# Design notebook: a nanobody against a Barstar family protein

The target is a Barstar family protein from Croceimicrobium; the binder is a nanobody. Residues are numbered sequentially along each chain.

Target sequence: MKEIEINGNHFSSLNGFYDELEAKLTQGLNWKIGRNFDALNDLLKGGFGVFDYEEKIRLTWINSKKSEKELGTEATLAYLKANLESCNPSMRTSVKAEIEILEQGGAKTLFNLIVELIEEHDHIVFSRA

Starting nanobody, the first reference: QVQLVESGGGLVQAGDSLRVSCAGSGFTFSTYIMGWFRQAPGKEREFVASIKVGGRTNYADSVRGRFTISRDNAESMMYLQMNSLKPEDTAVYYCAATSRFSIAVDDPEVYLYWGQGTQVTVSS

Backbone model:
């Protein structure tokens, strides 16, 4: 079983997280993955980069408590606000609602989304350190 | 005008399967996150399942392993296959759509468009 690390000590932002993913999961690719959750989902399925389609792997997130803080509420608000500026006007109401939920103490952050996404892949044995 | 129309509800026995459908029109279906919610009498509307633009799914713990959400972007359809139904699954089932950028896809407040619902009744 391949063992892969996402090292939280190597990054402090969502862009940095994608840099870490590229360093750890995409060796041998002659193209770059997109920096979005759909691309992350495809990467986690496997079939390119460092493991085969649905190959059983162990994925360990080193120092995930640092990442939880840094990809927490503040980073999530910044992400949503950037999306608000780029989305179609018809979608802005939904994005604004998510911003308001977070500003009022909601807990659904980028970190939580990424963890949930990883855990939805049955072939990944995921642990946090 | 955006419309979401559910169909396929009905009365079934506990242990049976049922498939409900949602037809979307008036928007570019393939660019939205789609979700299923349900509401039992006297209860709040609760999350059942969602499916993102790229096909990634999320399920409430109470239905994980029994229900399967899917979508057909070419036909602008979303489906919920419900297996091993229990009396506590009895509810009006709603389809809903939200921005592809939404994060809190289990929160009904982030959904823009809603269907009128289809009744699913599971007798013991």
């Amino acid at each position: 079983m391949k063992e892969i690390e996402i090292n939280g000590n190597h990054f402090s932002s969502l862009n940095g997280f994608y840099d870490e993913l590229e360093a750890k999961l995409t060796q041998g690719l002659n193209w770059k993955i997109g920096r979005n959750f759909d691309a992350l989902n495809d990467l986690l399925k496997g079939g390119f980069g460092v493991f085969d389609y649905e190959e059983k792997i162990r994925l360990t997130w080193i120092n995930s408590k640092k990442s939880e803080k840094e990809l927490g509420t503040e980073a999530t608000l910044a992400y949503l606000k950037a999306n608000l500026e780029s989305c179609n006007p018809s979608m802005r109401t939904s994005v604004k609602a998510e911003i308001e939920i977070l500003e009022q103490g909601g807990a659904k952050t980028l970190f939580n989304l990424i963890v949930e996404l990883i855990e939805e892949h049955d072939h990944i044995v995921f642990s946090r350190a | 005008q955006v419309q979401l129309v559910e169909s396929g509800g009905g009365l079934v026995q506990a242990g049976d399967s049922l498939r409900v459908s949602c037809a979307g029109s008036g928007f570019t279906f393939s660019t939205y996150i789609m979700g299923w919610f349900r509401q039992a009498p006297g209860k709040e509307r609760e999350f059942v399942a969602s499916i993102k633009v790229g096909g990634r799914t999320n399920y409430a713990d109470s239905v994980r392993g029994r229900f399967t959400i899917s979508r057909d972007n070419a036909e602008s359809m979303m489906y919920l296959q419900m297996n091993s139904l229990k009396p506590e699954d009895t509810a009006v089932y709603y389809c809903a759509a939200t921005s592809r950028f939404s994060i809190a896809v289990d929160d009904p407040e982030v959904y823009l468009y809603w269907g009128q619902g289809t009744q699913v009744t599971v007798s013991s």

No laboratory measurement stands behind these notes: the structures and the binding effects alike are computational predictions.

## 1. K52→A + G54→L

This design pairs two replacements in CDR2, and together they are predicted to stabilize the complex relative to the starting nanobody. In the reference, K52 has no steady contact with the target and G54 only grazes the target's D38. Afterwards, L54 rests against D38 and A52 touches it lightly. Nearby, the binder's R56 gains a salt bridge with D38 and a contact with F37, while Y32 gains a hydrogen bond to S90. Some CDR3 contacts are lost, including the hydrogen bond from T98 to S94. A likely reason for the net gain is the new charge pairing between R56 and D38, but the two replacements are not separated, so neither earns the credit alone. Both are carried forward in the new reference.

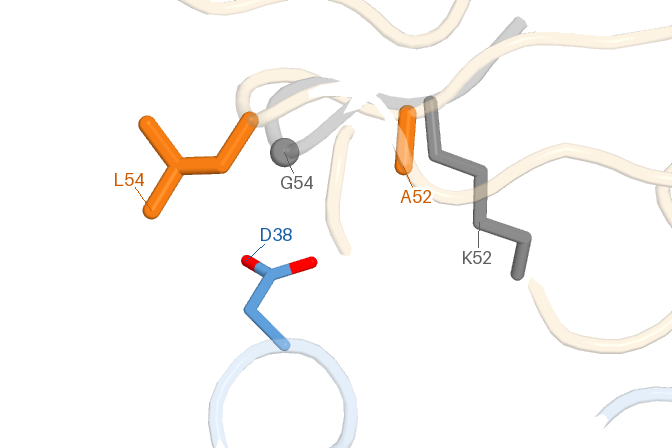
K52→A and G54→L beside the target's D38, with the old side chains in gray, the new ones in orange and the target's residue in blue. Dashes in these pictures mark polar contacts in a single prediction; the text goes by what most predictions agree on, which may be fewer bonds.

## 2. R100→F

Here a single replacement in CDR3 exchanges a positive charge for an aromatic ring. The design is predicted to destabilize the complex strongly. In the reference, R100 makes only a slight contact with the target's M91, and the model of F100 is too uncertain to show what replaces it. So small a contact does not account for so large a loss, and the cause stays open. The reference is unchanged.

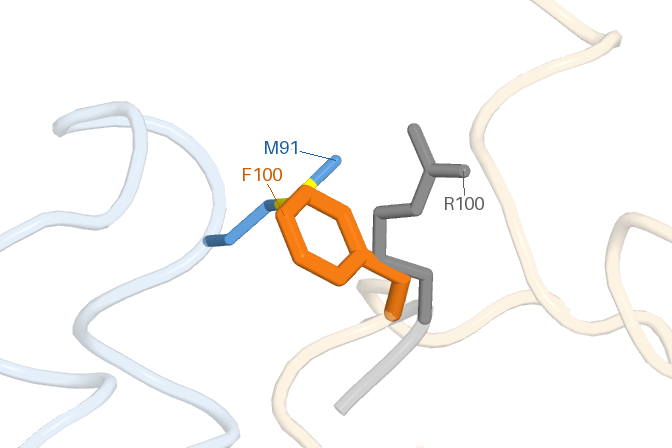
R100→F near the target's M91, with the variant laid onto the earlier design's pose.

## 3. I103→M + E109→D

Both replacements sit in CDR3, and each is conservative: one hydrophobic side chain for another, one acid for a shorter acid. Even so, the pair is predicted to destabilize the complex strongly. In the reference, I103 is buried among the target's Y79, K108, T109, L110 and L113, and its backbone hydrogen bonds to E98. E109 has only light contact with A97 and I101. No reliable placement emerges for M103 or D109. The longer, more flexible M may fit the pocket around I103 poorly, though the shared test cannot rule out a part for E109→D. The reference stays.

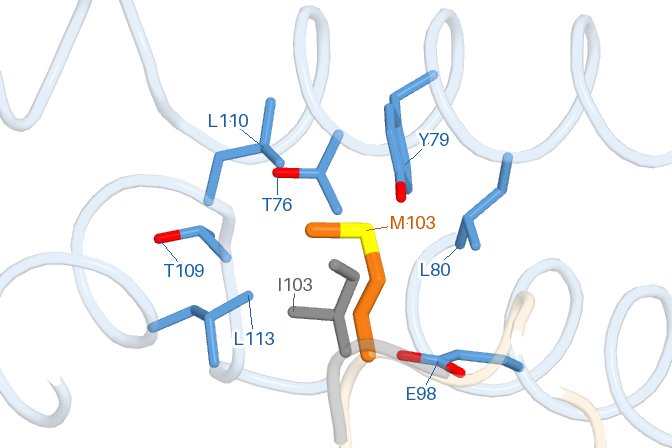
I103→M among the target's T76, Y79, L80, E98, T109, L110 and L113, with the variant laid onto the earlier design's pose.

## 4. L112→S

This CDR3 replacement trades a hydrophobic side chain for a small polar one, and it is predicted to destabilize the complex strongly. L112 lies against the target's T93 in the reference; the position of S112 cannot be modelled with confidence. S is smaller and more polar, so it probably gives up the hydrophobic contact that L makes there. The reference does not change.

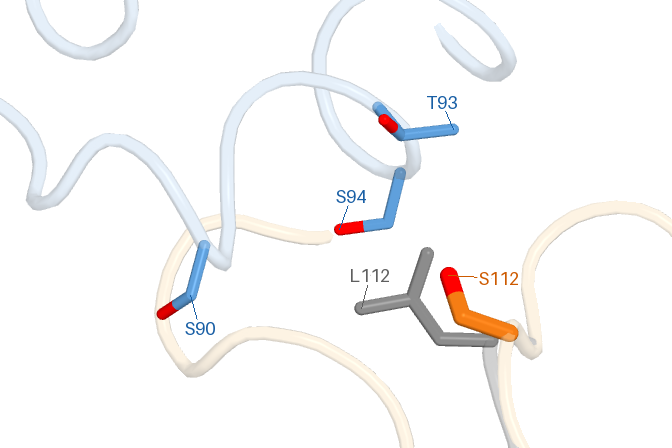
L112→S near the target's S90, T93 and S94, with the variant laid onto the earlier design's pose.

## 5. R56→Q + L112→Q

One replacement is in CDR2 and the other in CDR3; both introduce a neutral polar side chain. Against the reference, the design is predicted to destabilize the complex strongly. R56 had touched the target's F37, N41 and L117 and formed a salt bridge with D38, while L112 had covered T93. The new side chains have no dependable modelled position. Q carries no charge, so it cannot keep the salt bridge with D38. That may contribute, but so may the change at L112, and the two effects cannot be divided. The reference is kept.

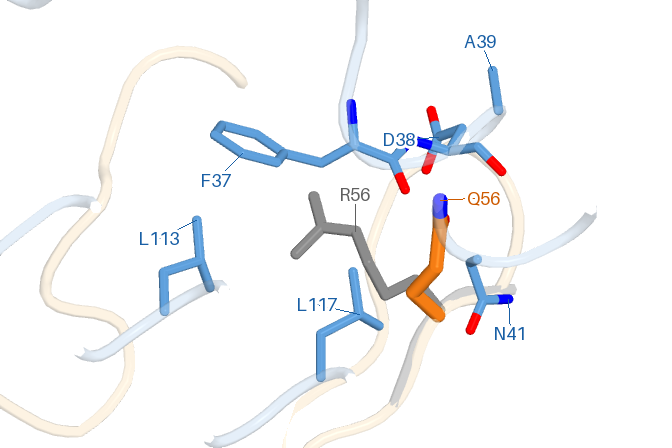
R56→Q near the target's F37, D38, A39, N41, L113 and L117, with the variant laid onto the earlier design's pose.

## 6. S102→G

This replacement removes a small hydroxyl-bearing side chain from CDR3. The design is predicted to destabilize the complex strongly. S102 touches the target's E98 only lightly in the reference, and the model does not settle on a trustworthy pose for G102. The lost contact looks too minor to explain the result; the extra backbone freedom that G brings to a loop is one possible reason. The reference remains in place.

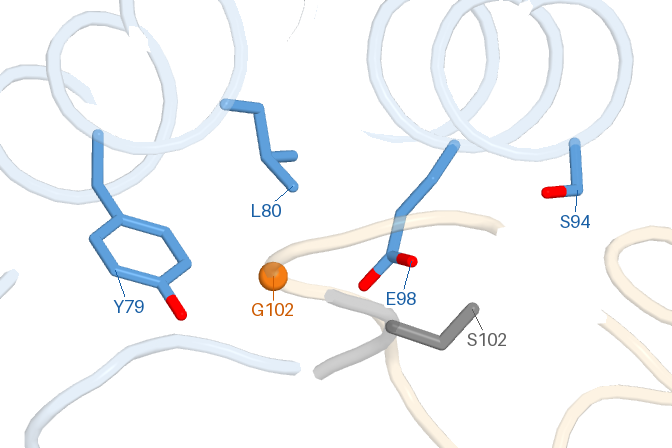
S102→G near the target's Y79, L80, S94 and E98, with the variant laid onto the earlier design's pose.

## 7. V53→S

In CDR2, a hydrophobic side chain gives way to a small polar one. This design is predicted to stabilize the complex. Neither V53 nor S53 has a steady contact with the target, so the listed contacts offer no explanation. A polar side chain may simply suit a position that the target does not cover. V53→S joins K52→A and G54→L in the reference.

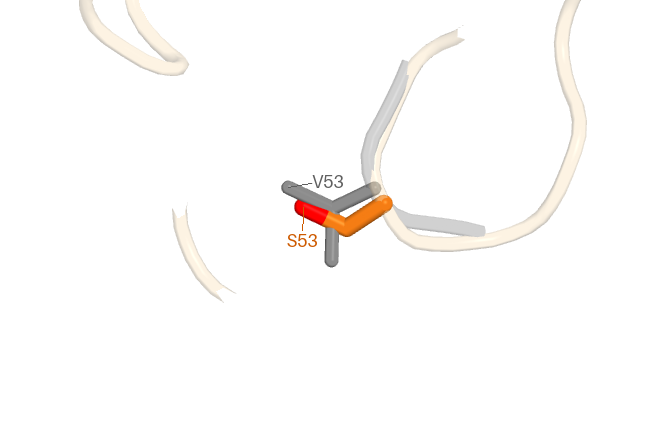
V53→S, where no target residue is close enough to be drawn.

## 8. L112→S

The same CDR3 replacement as in design 4 is now tested on the reference that contains S53. Again it is predicted to destabilize the complex strongly. L112 now lies against both T93 and S94 of the target, and S112 once more lacks a confident placement. The repeat agrees with the earlier inference that a small polar side chain gives too little hydrophobic contact here. The reference is retained.

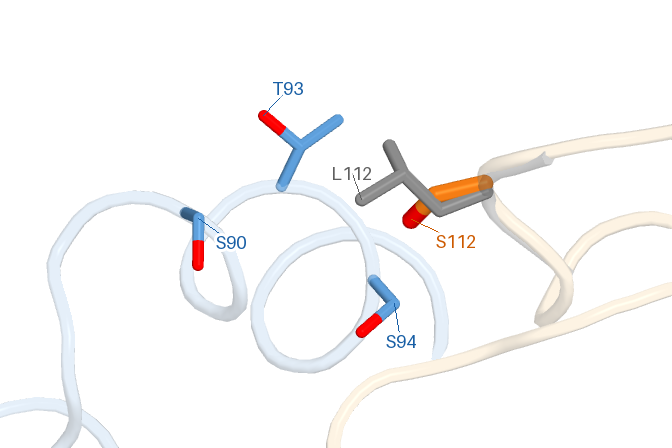
L112→S near the target's S90, T93 and S94, with the variant laid onto the earlier design's pose.

## 9. S102→R

A small side chain in CDR3 becomes a long, positively charged one. The design is predicted to destabilize the complex strongly, even though the neighboring target residue, E98, is acidic. S102 hydrogen bonds to E98 in the reference, whereas R102 has no pose firm enough to interpret. Opposite charge alone evidently does not secure a good prediction; the bulk of R may be too much for this spot. The reference is not replaced.

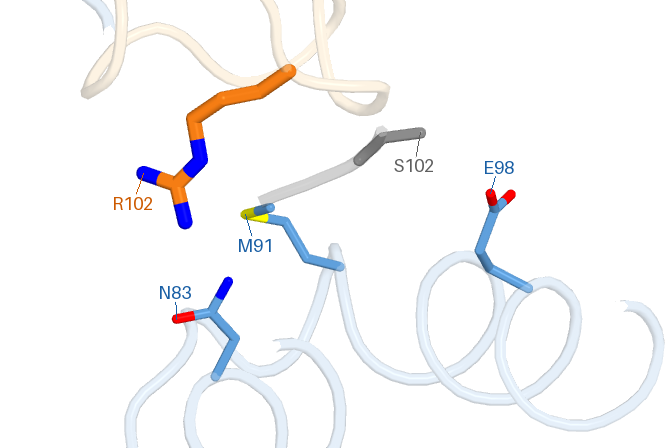
S102→R near the target's N83, M91 and E98.

## 10. Y32→D

This CDR1 replacement turns a large aromatic side chain into a small acidic one. It is predicted to stabilize the complex strongly. Y32 hydrogen bonds to the target's S90 and leans on M91. D32 keeps the M91 contact but hydrogen bonds to N88 instead. Elsewhere, the side chain of the binder's Y113 gains a hydrogen bond to the backbone of S90, and F101 exchanges its contact with M91 for one with Y79. One change looks unfavorable: D106 now lies near E116, which has the same charge. The smaller side chain may leave room for this rearrangement, though the contacts do not prove it. The reference now carries D32 as well as A52, S53 and L54.

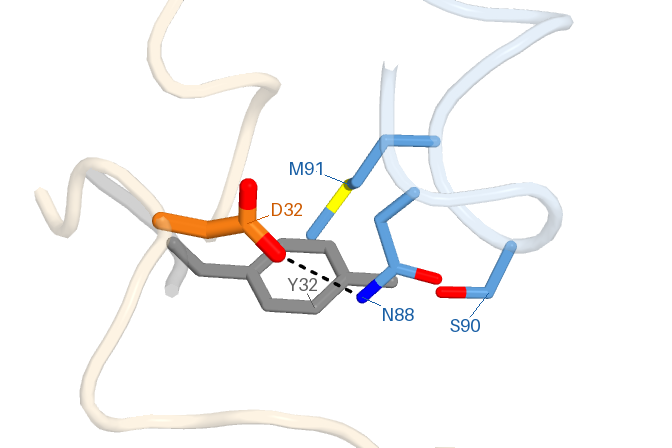
Y32→D near the target's N88, S90 and M91.

## 11. F101→Y

One aromatic side chain replaces another in CDR3, adding a hydroxyl. The design is predicted to leave the stability of the complex about the same. Y101 keeps the contacts that F101 makes with the target's Y79, N83 and C87, and the binder's I103 also picks up a contact with F37. Retaining the aromatic ring is the likely reason so little changes. With no clear gain, the reference keeps F101.

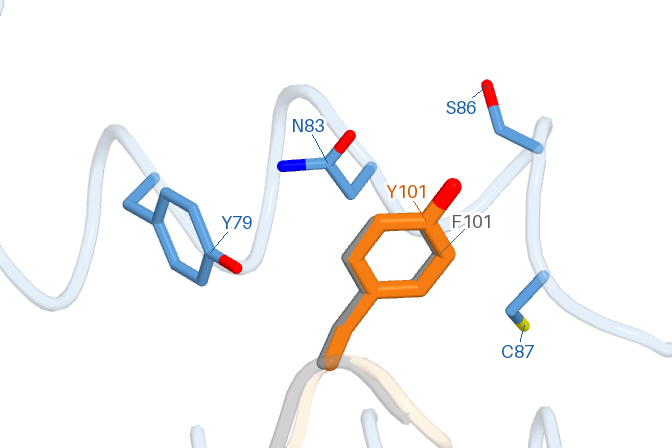
F101→Y near the target's Y79, N83, S86 and C87.

## 12. S102→T

This CDR3 replacement adds a methyl group and keeps the hydroxyl. Its predicted effect on the complex is close to neutral. The hydrogen bond from S102 to the target's E98 fades to a light touch from T102, and the bond from D32 to N88 disappears, but D106 is no longer close to the like-charged E116. These losses and this relief may roughly cancel. It also appears that neither hydrogen bond is indispensable. The reference continues with S102.

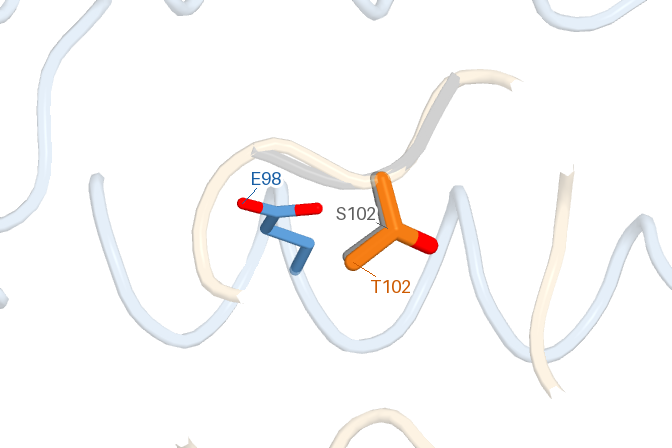
S102→T near the target's E98.

## 13. F101→D

At a position where the reference has an aromatic ring, this design places a small negative charge. The replacement, in CDR3, is predicted to destabilize the complex strongly. F101 sits against the target's Y79, N83 and C87; D101 cannot be placed with confidence. D lacks the ring that F and Y share, so it probably cannot fill the same space or make the same hydrophobic contact. The reference holds.

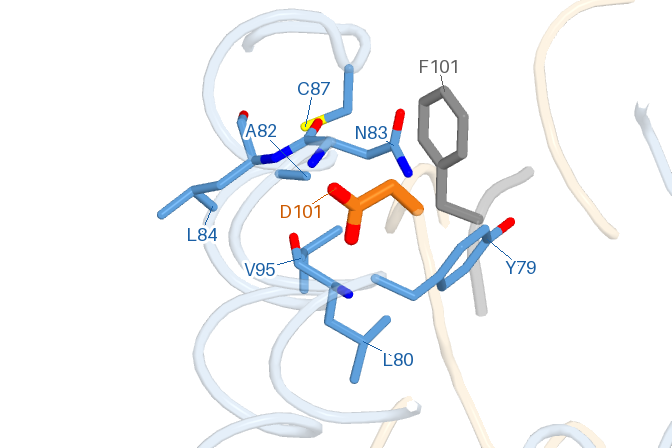
F101→D near the target's Y79, L80, A82, N83, L84, C87 and V95, with the variant laid onto the earlier design's pose.

## 14. I103→V

This CDR3 replacement shortens a hydrophobic side chain by one carbon and is tested alone. It is predicted to destabilize the complex strongly. I103 contacts the target's T76, Y79, K108, T109, L110 and L113, with a backbone hydrogen bond to E98. In the new model the binder shifts, and V103 contacts F37 instead. V is probably too small to fill the site that I occupies, so being hydrophobic is not sufficient. The reference stands.

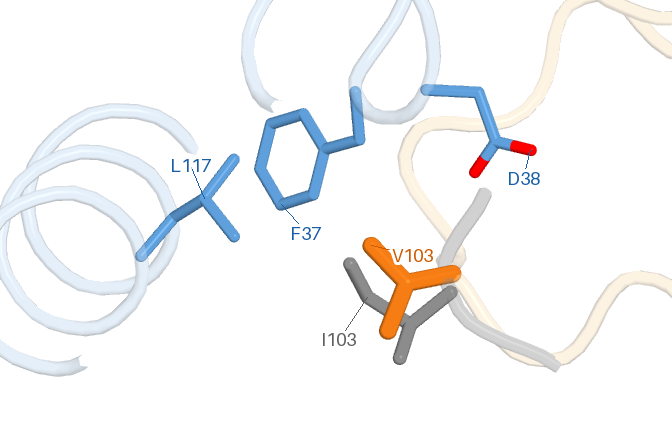
I103→V near the target's F37, D38 and L117, with the old binder laid onto the new pose.

## 15. Y59→R + L112→Q

The first replacement lies in CDR2, the second in CDR3. Together they are predicted to destabilize the complex strongly. In the reference, the backbone of Y59 hydrogen bonds to the target's E120, and L112 covers T93. Neither new side chain has a well-defined pose. Losing hydrophobic contact at L112 is a plausible contributor, as L112→S fares badly by itself, but the share owed to Y59→R is unknown. The reference is as before.

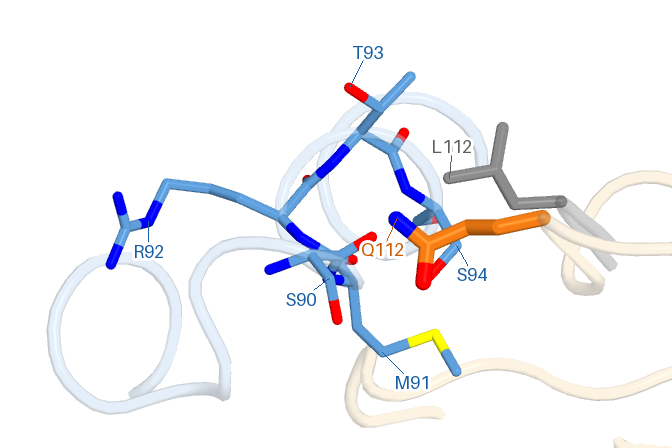
L112→Q near the target's S90, M91, R92, T93 and S94, with the variant laid onto the earlier design's pose.

## 16. I103→Q + E109→M

Two CDR3 replacements reverse the local character: a hydrophobic side chain becomes polar, and an acidic one becomes hydrophobic. The design is predicted to destabilize the complex strongly. I103 starts out enclosed by T76, Y79, K108, T109, L110 and L113 of the target, while E109 makes light contact with A97 and I101. The model gives no secure position for either new side chain. Polar Q probably suits the largely hydrophobic site around I103 poorly, but the part played by E109→M is not isolated. The reference is unchanged.

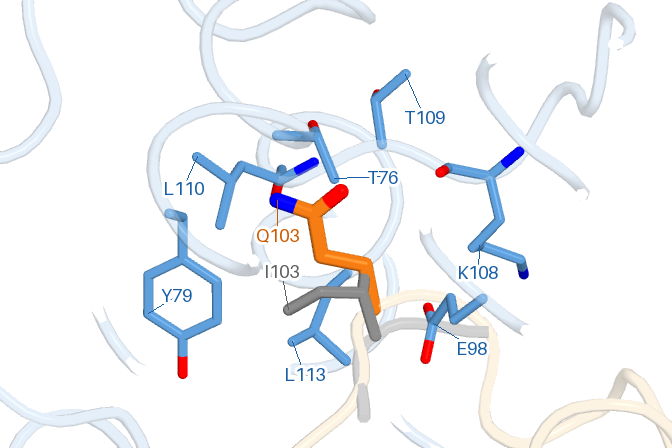
I103→Q near the target's T76, Y79, E98, K108, T109, L110 and L113, with the variant laid onto the earlier design's pose.

## The final design

The best design is the reference set by design 10, which carries Y32→D, K52→A, V53→S and G54→L. It is predicted to stabilize the complex strongly relative to the starting nanobody, and its modelled interface is confident.

Final sequence: QVQLVESGGGLVQAGDSLRVSCAGSGFTFSTDIMGWFRQAPGKEREFVASIASLGRTNYADSVRGRFTISRDNAESMMYLQMNSLKPEDTAVYYCAATSRFSIAVDDPEVYLYWGQGTQVTVSS

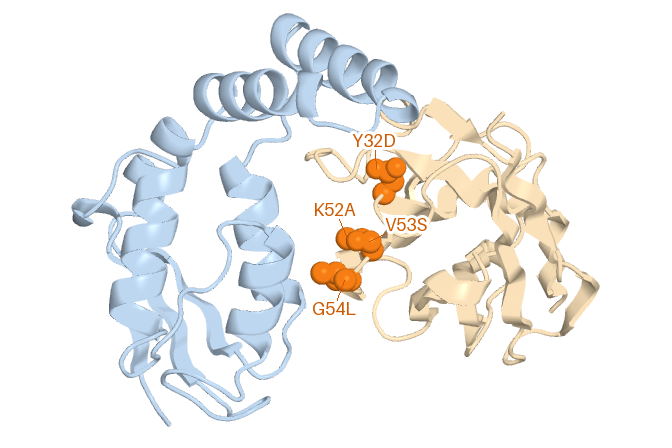
The whole final complex, with the target in pale blue, the binder in pale orange and the side chains that differ from the start as orange spheres.

## What this target wants from a binder

The predictions favor a CDR3 with hydrophobic anchors. Position 103 is the most demanding: keep I, which sits among the target's T76, Y79, L110 and L113. V alone fails, and M and Q fail in paired tests. Position 101 wants an aromatic ring against Y79, N83 and C87; F and Y serve about equally, while D does not. At position 112, keep L against T93: S fails twice alone, and Q fails in both pairs that include it.

Position 102 favors a small side chain with a hydroxyl. S and T are nearly equivalent, whereas G and R are both predicted to be costly. R100 is also best left alone, at least in preference to F, although its contacts do not show why.

In CDR1, D at position 32 is strongly favored over Y, within reach of N88 and M91. In CDR2, the combination of A52 and L54 is favored beside D38, and S53 helps without touching the target. R56 pairs its positive charge with D38 and is worth keeping, though its loss was tested only alongside a change at L112.

The target also presents acidic residues at E98, E116 and E120. In the final model, the binder's R64 forms a salt bridge with E120, while D106 pairs with K108 but lies close to E116. Further negative charge near E116 therefore seems unwise, an inference that no design here tests.